# Nanobody mutations against a Streptomyces Uma2 family endonuclease

The target, a Uma2 family endonuclease from Streptomyces: MSVAEEHTGVITQDDFEELARVGYRIHEAIRLEFVNGKIGVKKLPDGDHGRMIIRLAQKCLQQTQGLWLHQGQGLRVGPYRSGNAIPDAVLAPDDAFEGQSDWPEPDAVLMVVEVTSWDSDTNQRDRIDKPRAYAETGIPVYLLVDRDNHELRVHWGPANGSTS

The starting nanobody, numbered sequentially rather than by an antibody scheme: EVQLVESGGGLVQAGGSLRLSCAASGFTFSIGITTWYRQAPGKEREWVAAIFPLDLIDYADSVKGRFTISRDNSKNTVYLQMNSLKPEDTAVYYCNVLVALSGSKKYEYWGQGTQVTVSS

Folding the sequences together gives this model.
């Protein structure tokens, strides 16, 4: 057996990415993630979720020149970039993903944003698994908009900025 | 070309205050993550305060309530207001910027540092 089978368990990242592509082709609302070796379904946003993202995007446009709050952008994440996530928003230059695959490398990403919902499976992924994956990726900031506790949580890991 | 210049360091008595400035050219602070670090002799460099895009801010526990980071976009300058200074705050303070100007990559820049000395 190859070392790759020991590493990925049942499904490889290449298998996942093909599954995700086929799923989206069947229906554009089907959005899959591959985090911590598990396939998850990205929940469709509701209106309150969308309003929160739009307000952040408006703030981004007011405060920055050349940064955009990208929505629906998939990224390769985690150690060895072996996971796949679709943050609710990604703060990066407007041209950061130009000409790249469906799952670009996150090297220009300054911040990812997740808006939680009342769902215990989403809360575990959003509060624990994704922040860990993003930190392991080298994305310096993870902003959790916590609708359940009515707060913003910033997960800042200076490993990218403190390694001199 | 990105350049960062720190200023405002000096000698101060315990309990006093100093305001550090980091002036930038070659980019706008609002598009990056700006972090103040410090390094005392014989110790590893440590972060103390960070200001992120969208006006998000974080502090190290050791300085919460005493230090305030801010950004003045009209002067393209980030400040660190340091109050209630203690001898253990003695260090060289560095301005650091992590920025993605264009393309698919982030870049890190450091200033040369400014000395803060707090006497007892």
């Amino acid at each position: 057996m190859s070392v790759a089978e020991e590493h990925t368990g049942v499904i490889t990242q290449d298998d996942f990415e093909e599954l995700a592509r086929v799923g989206y082709r069947i229906h554009e609302a089907i959005r899959l993630e591959f985090v911590n070796g598990k396939i998850g379904v990205k929940k469709l946003p509701d209106g309150d979720h969308g309003r929160m993202i739009i307000r952040l995007a408006q703030k981004c446009l007011q405060q920055t020149q050349g940064l955009w709050l990208h929505q629906g952008q998939g990224l390769r994440v985690g150690p060895y970039r072996s996971g796949n996530a679709i943050p609710d928003a990604v703060l990066a230059p407007d041209d950061a993903f130009e000409g790249q695959s469906d799952w670009p490398e996150p090297d220009a990403v300054l911040m990812v944003v997740e808006v939680t919902s009342w769902d215990s499976d989403t809360n575990q992924r959003d509060r624990i698994d994704k922040p860990r994956a993003y930190a392991e990726t080298g994305i310096p900031v993870y902003l959790l908009v916590d609708r359940d506790n009515h707060e913003l949580r910033v997960h800042w890991g200076p490993a990218n900025g403190s390694t001199s | 070309e990105v350049q960062l210049v720190e200023s405002g360091g000096g000698l101060v008595q315990a309990g006093g205050s100093l305001r550090l400035s980091c002036a930038a050219s070659g980019f706008t602070f609002s598009i990056g993550i700006t972090t103040w670090y410090r390094q005392a002799p014989g110790k590893e460099r440590e972060w103390v305060a960070a200001i992120f895009p969208l006006d998000l801010i974080d502090y190290a526990d050791s300085v919460k309530g005493r230090f305030t980071i801010s950004r003045d976009n009209s002067k393209n300058t980030v400040y660190l207001q340091m109050n209630s200074l203690k001898p253990e705050d003695t260090a060289v303070y560095y301005c650091n910027v992590l920025v993605a100007l264009s393309g698919s990559k982030k870049y890190e820049y450091w200033g040369q540092g400014t000395q803060v000395t707090v006497s007892s």

All structures and binding effects described here are computed predictions, not experimental measurements.

## 1. S30H, A100F, L101F, K106R

With S30H, A100F, L101F and K106R, the nanobody underperforms the starting design in silico. Its original Lys106, in CDR3, hydrogen-bonds to the backbone of target Asp107 and Val109 and lies against Ala108, Leu110 and Pro140. Of these partners, Arg106 keeps only Pro140, and it bonds to the backbone of target Gly138 instead. Binder Ser104 also loses its backbone bond to target Ala108.

Binder Phe100 and His30 gain packing, while position 101 stays peripheral. The bulky Phe100 may disturb the loop's hydrogen bonds, although no mutation is tested alone. The starting design remains the current lead.

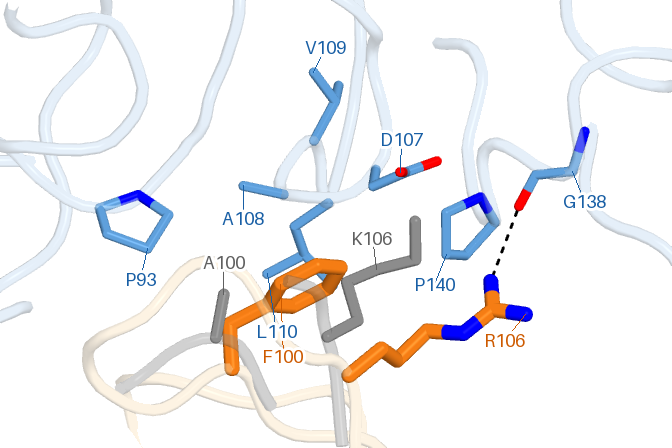
K106R and A100F near target Pro93, Asp107, Leu110 and Pro140, with old side chains gray, new ones orange and target residues blue. Each close-up shows one of several predicted models, with close polar atoms joined by dashes; a bond that most other predictions lack is treated as absent in the text.

## 2. S104G, K105R

The pair S104G and K105R leaves the modelled interface about as good as before. The backbone bond from binder Ser104 to target Ala108 disappears, as do the bond from binder Gly103 to target Asp95 and the contact of binder Lys106 with target Leu110. Position 105 only grazes the target with either side chain. These contacts around the CDR3 tip therefore seem dispensable, or are offset by a new one between binder Ile33 and target Val141. Neither mutation is kept.

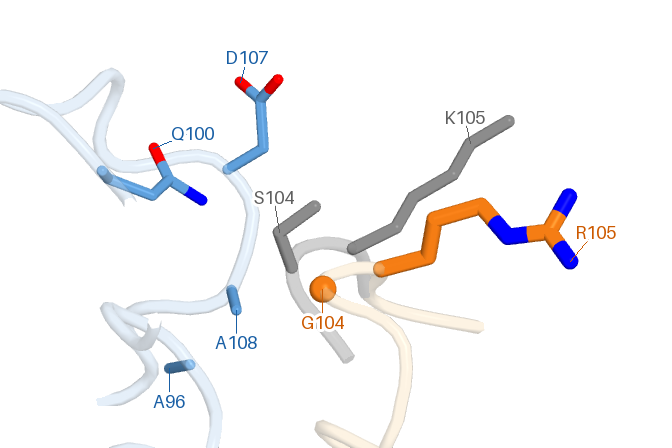
S104G and K105R beside target Ala96, Gln100, Asp107 and Ala108.

## 3. S30Y, P53W, L54D, E108S

Under S30Y, P53W, L54D and E108S, the modelled interface deteriorates sharply. The variant cannot be placed reliably on the target, so any explanation rests on the old contacts. In the current lead, Pro53 touches target Leu91, and Leu54 rests on the helix bearing target Lys59 and Cys60. Tryptophan may be too large for the first site, and aspartate brings a charge that is costly to bury at the second. Tyr30 also replaces a serine bonded to the backbone of target Gln63.

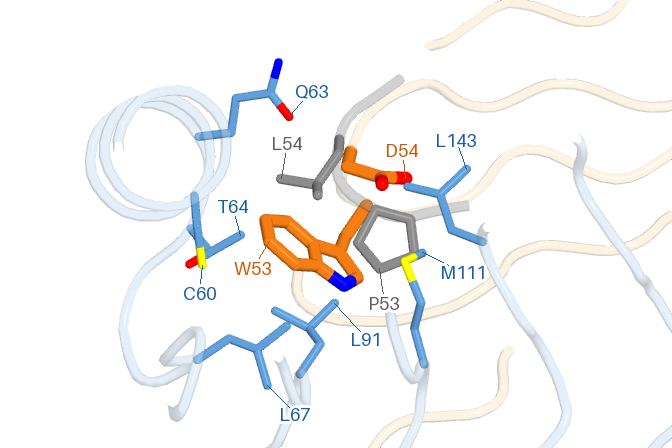
L54D and P53W overlaid on the current lead's pose, near target Cys60, Gln63, Leu67 and Leu91.

## 4. I31H, L54S

The variant carrying I31H and L54S underperforms by a wide margin in silico, and no dependable binding geometry emerges. Binder Ile31 normally sits against target Thr64 and Leu67, and binder Leu54 against target Lys59 and Cys60. Both become more polar, and serine is too short to cover the surface that leucine does. Lost packing is a plausible cause, though either mutation could be responsible.

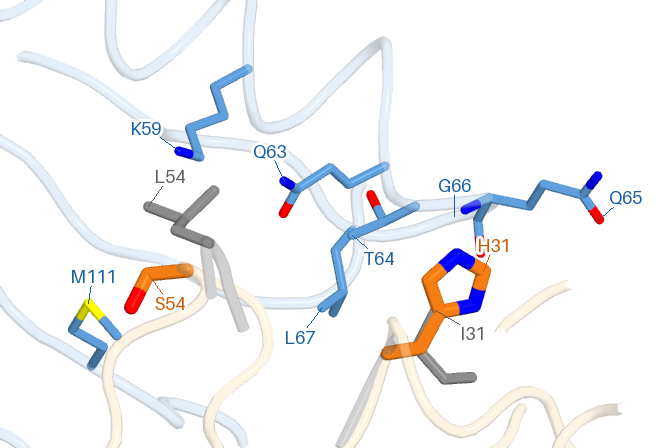
L54S and I31H overlaid on the current lead's pose, near target Lys59, Gln63, Thr64 and Leu67.

## 5. I31Y, F52Y, L98I, K106F

Combining I31Y, F52Y, L98I and K106F makes the modelled interface deteriorate severely, leaving the nanobody's placement uncertain. Phenylalanine at binder position 106 cannot donate the side-chain hydrogen bonds that lysine offers the target backbone. Tyr52 adds a hydroxyl where Phe52 meets the nonpolar target residues Val141, Val154 and Trp156. Either could be costly, as could the extra bulk at 31 or the altered branching at 98, beside target Pro140.

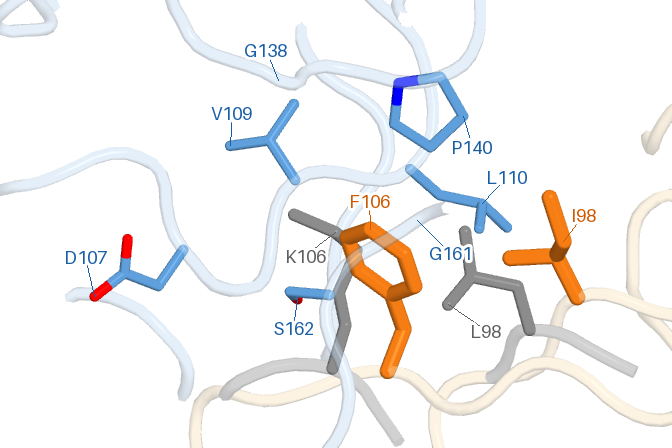
K106F and L98I with target Asp107, Val109, Leu110, Gly138 and Pro140.

## 6. L98E, K106R

With L98E and K106R, the nanobody outperforms the current lead in silico. Arg106 retains the lysine's bonds to the backbone of target Asp107 and Val109, adds bonds to the backbone of target Pro106 and Gly138, and packs more broadly. Arginine's flat guanidinium group donates hydrogen bonds in several directions, which suits loops with exposed carbonyls.

Binder Glu98 still touches target Pro140, and binder Ile33 gains target Val141. The arginine is the likelier source of the gain, but it sat differently in variant 1, so its neighbours appear to matter, perhaps including the oppositely charged Glu98. Both mutations are carried forward.

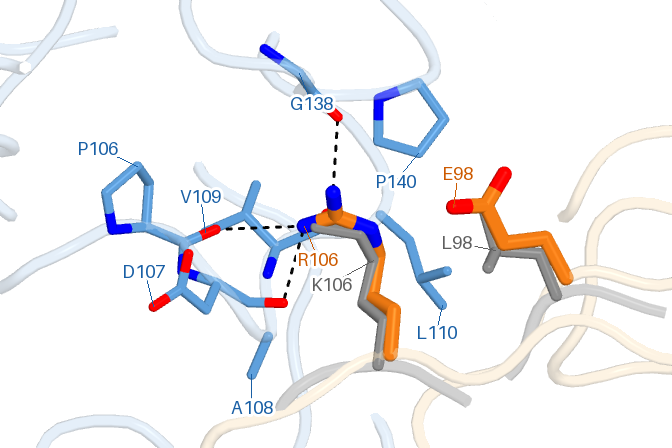
K106R and L98E with target Pro106, Asp107, Val109, Gly138 and Pro140.

## 7. I31L, L56P, S104H, R106N

After I31L, L56P, S104H and R106N, the modelled interface deteriorates. The nanobody docks differently, with its Pro56 against target Ile39 and Gly40 and its Asn106 bonded to target Glu18. Binder Leu31 and His104 make little or no contact.

In the current lead, binder Leu56 covers a hydrophobic patch of target Met111, Leu143 and Val154. Removing that leucine together with Arg106 probably leaves too little to hold the original site. The current lead stands.

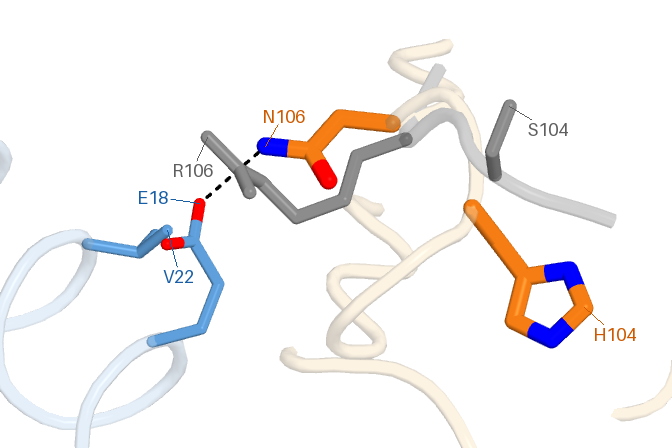
R106N and S104H near target Glu18 and Val22, with the earlier binder overlaid on the variant's pose.

## 8. S30D, L56M, G103A, R106H

The set S30D, L56M, G103A and R106H underperforms badly in silico and yields no trustworthy complex. Histidine is shorter than arginine and usually neutral, so it is unlikely to bridge the same target loops. Binder Asp30 cannot donate a side-chain hydrogen bond to the backbone of target Gln63 as serine can. The other mutations alter the leucine on the hydrophobic patch and a glycine bonded to target Asp95, so the cause remains unresolved.

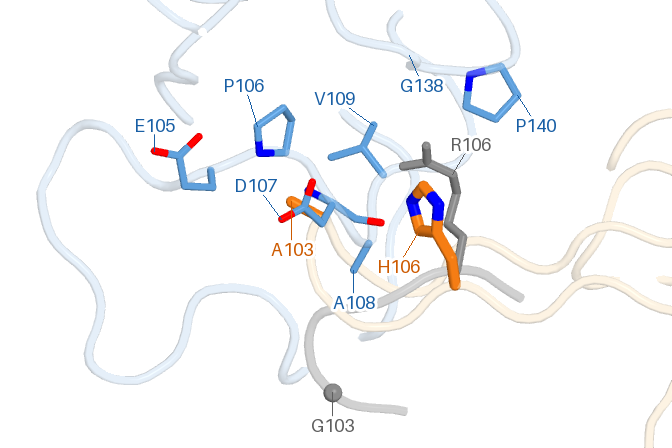
R106H and G103A overlaid on the current lead's pose, near target Pro106, Asp107, Val109 and Gly138.

## 9. D55Q, E98M, K105V, R106N

With D55Q, E98M, K105V and R106N, the modelled interface deteriorates so far that no new contacts can be assigned. Asparagine can form hydrogen bonds but probably lacks the reach to link target Asp107 and Gly138 as Arg106 does. The bond from binder Asp55 to target Gln63 and the contact of binder Glu98 with target Pro140 may also suffer, whereas Lys105 has little contact to lose.

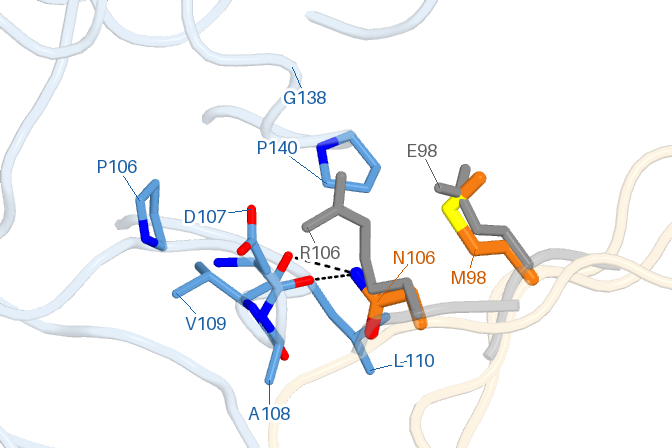
R106N and E98M with target Pro106, Asp107, Gly138 and Pro140.

## 10. F52Y, P53N, L56M, K105R

Introducing F52Y, P53N, L56M and K105R gives a variant that greatly underperforms in silico, with no reliable docking despite retaining Arg106. K105R was tolerated in variant 2, which points toward the CDR2 mutations. Binder Phe52, Pro53 and Leu56 together cover target Leu91, Met111, Val141, Leu143, Val154 and Trp156. A hydroxyl, an amide and a more flexible chain may each look modest, but together they seem poorly matched to this nonpolar sheet.

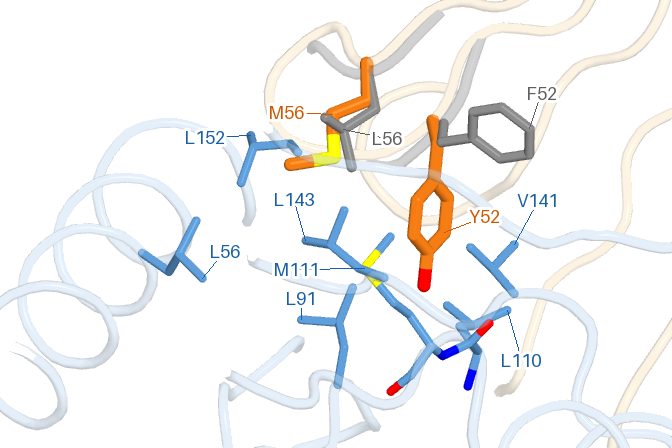
F52Y and L56M overlaid on the current lead's pose, near target Leu91, Met111, Val141 and Leu143.

## 11. I31D, V99I, L101R, S104G

Under I31D, V99I, L101R and S104G, the modelled interface improves. Binder Asp31 preserves the isoleucine's contacts with target Thr64 and Leu67, adds Gln65, and hydrogen-bonds to the backbone of Gln65 and Gly66. A short carboxylate is well suited to accepting bonds from a loop's exposed amide groups.

Binder Ile99 and Arg101 only brush target Leu110 and Pro93, respectively, and Gly104 again gives up the bond to target Ala108. The contacts thus suggest Asp31 as the main contributor, without isolating it. All four mutations enter the current lead.

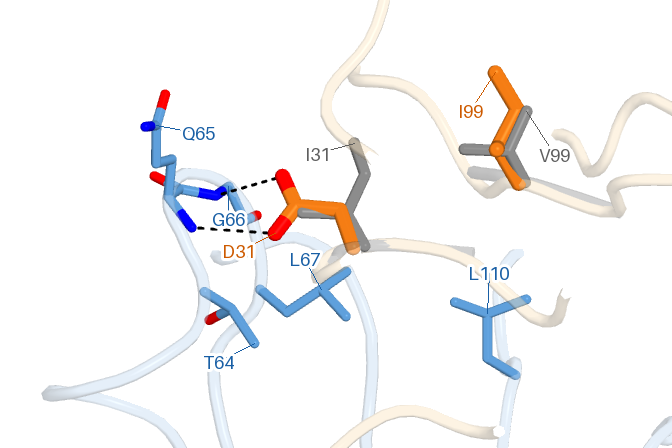
I31D and V99I with target Thr64, Gln65, Gly66, Leu67 and Leu110.

## 12. F52R, L54W, R101M, G104L

The variant with F52R, L54W, R101M and G104L underperforms heavily in silico, and its position on the target is unresolved. Arg52 puts a charge where phenylalanine meets target Val141, Val154 and Trp156, none of which can neutralize it. Trp54 may crowd the target helix at Lys59 and Cys60. Binder positions 101 and 104 hardly engage the target, so CDR2 is the more probable source of the loss.

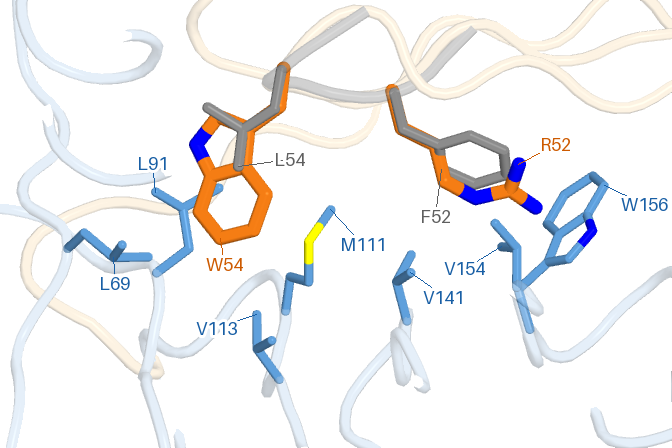
L54W and F52R overlaid on the current lead's pose, near target Leu91, Met111, Val141, Val154 and Trp156.

## 13. D31S, I57T, R101L, R106K

When D31S, I57T, R101L and R106K are made, the modelled interface deteriorates. Binder Ser31 keeps the backbone bond to target Gln65 but loses the one to Gly66, along with packing against Thr64 and Gln65. Binder Lys106 still bonds to target Asp107 and Val109, but no longer to Pro106 or Gly138. Positions 57 and 101 make little or no contact either way. The thinner hydrogen bonding plausibly explains the decline, in agreement with variants 6 and 11.

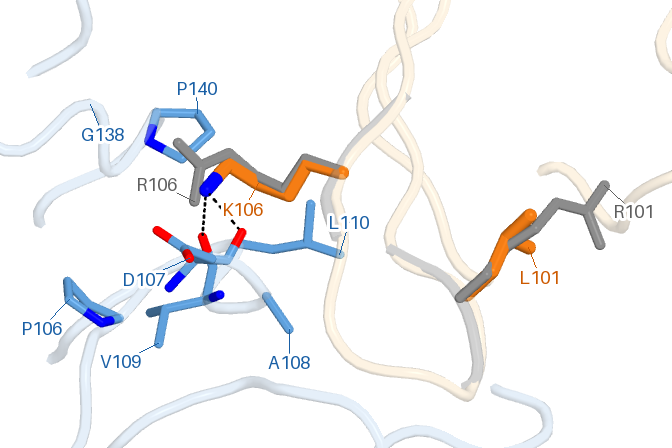
R106K and R101L with target Pro106, Asp107, Val109 and Gly138.

## 14. T35V, A50L, D55G, R106Y

Together, T35V, A50L, D55G and R106Y make the modelled interface deteriorate steeply, with no credible bound arrangement. The small binder residues Thr35 and Ala50 both lie against target Trp156, where a leucine may not fit. Gly55 has no side chain to bond to target Gln63, and tyrosine at 106 cannot reproduce arginine's spread of hydrogen-bond donors. Any of these could contribute.

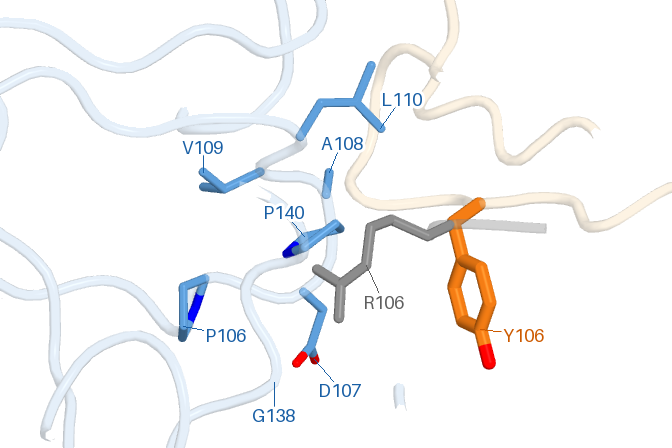
R106Y overlaid on the current lead's pose, near target Asp107, Val109, Gly138 and Pro140.

## 15. S30G, D58P, G104E, R106M

Bearing S30G, D58P, G104E and R106M, the nanobody underperforms drastically in silico and cannot be positioned with confidence. In the current lead, Ser30 hydrogen-bonds to target Gln63, Asp58 to target Trp156, and Arg106 to the target loops. Their replacements lack those polar groups, which likely accounts for much of the loss. Binder Glu104 may also be repelled by target Asp107. None of these mutations is kept.

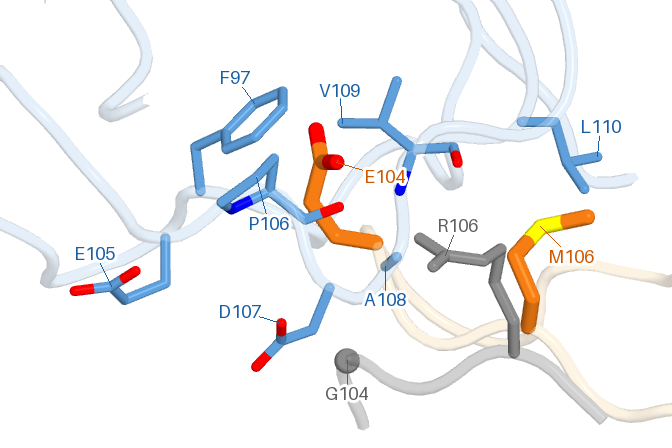
R106M and G104E overlaid on the current lead's pose, near target Glu105, Pro106, Asp107 and Val109.

## The resulting design

Variant 11 is the best overall, differing from the start by I31D, L98E, V99I, L101R, S104G and K106R. It far outperforms the starting design in silico, and its interface is predicted with confidence.

Its sequence: EVQLVESGGGLVQAGGSLRLSCAASGFTFSDGITTWYRQAPGKEREWVAAIFPLDLIDYADSVKGRFTISRDNSKNTVYLQMNSLKPEDTAVYYCNVEIARSGGKRYEYWGQGTQVTVSS

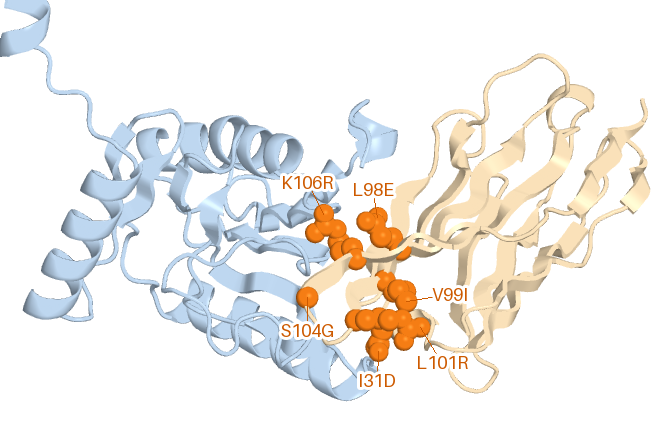
The whole final complex, with the target pale blue, the binder pale orange and the side chains that differ from the start as orange spheres.

## What this target wants from a binder

The predictions favor a nonpolar centre flanked by hydrogen bonds to the target's backbone. Binder Phe52, Pro53 and Leu56 cover the hydrophobic strands, Leu54 rests on the adjacent helix, and Trp47 joins the small Thr35 and Ala50 around target Trp156.

On one flank, the favored residues are Ser30 and a short acceptor, Asp31, against the backbone from target Gln63 to Gly66. On the other, a long donor, Arg106, accompanied by Glu98, links the loops bearing target Asp107 and Gly138. Binder Asp55, Asp58 and Ser102 add bonds to target Gln63, Trp156 and Asp95, respectively. Binder positions 99, 101, 104 and 105 appear more forgiving.

The predictions disfavor combinations that put charge, polarity or much extra bulk into the nonpolar part of CDR2, or that replace Arg106 with a shorter or uncharged residue. Because every variant changes several positions, these preferences for individual residues remain inferences.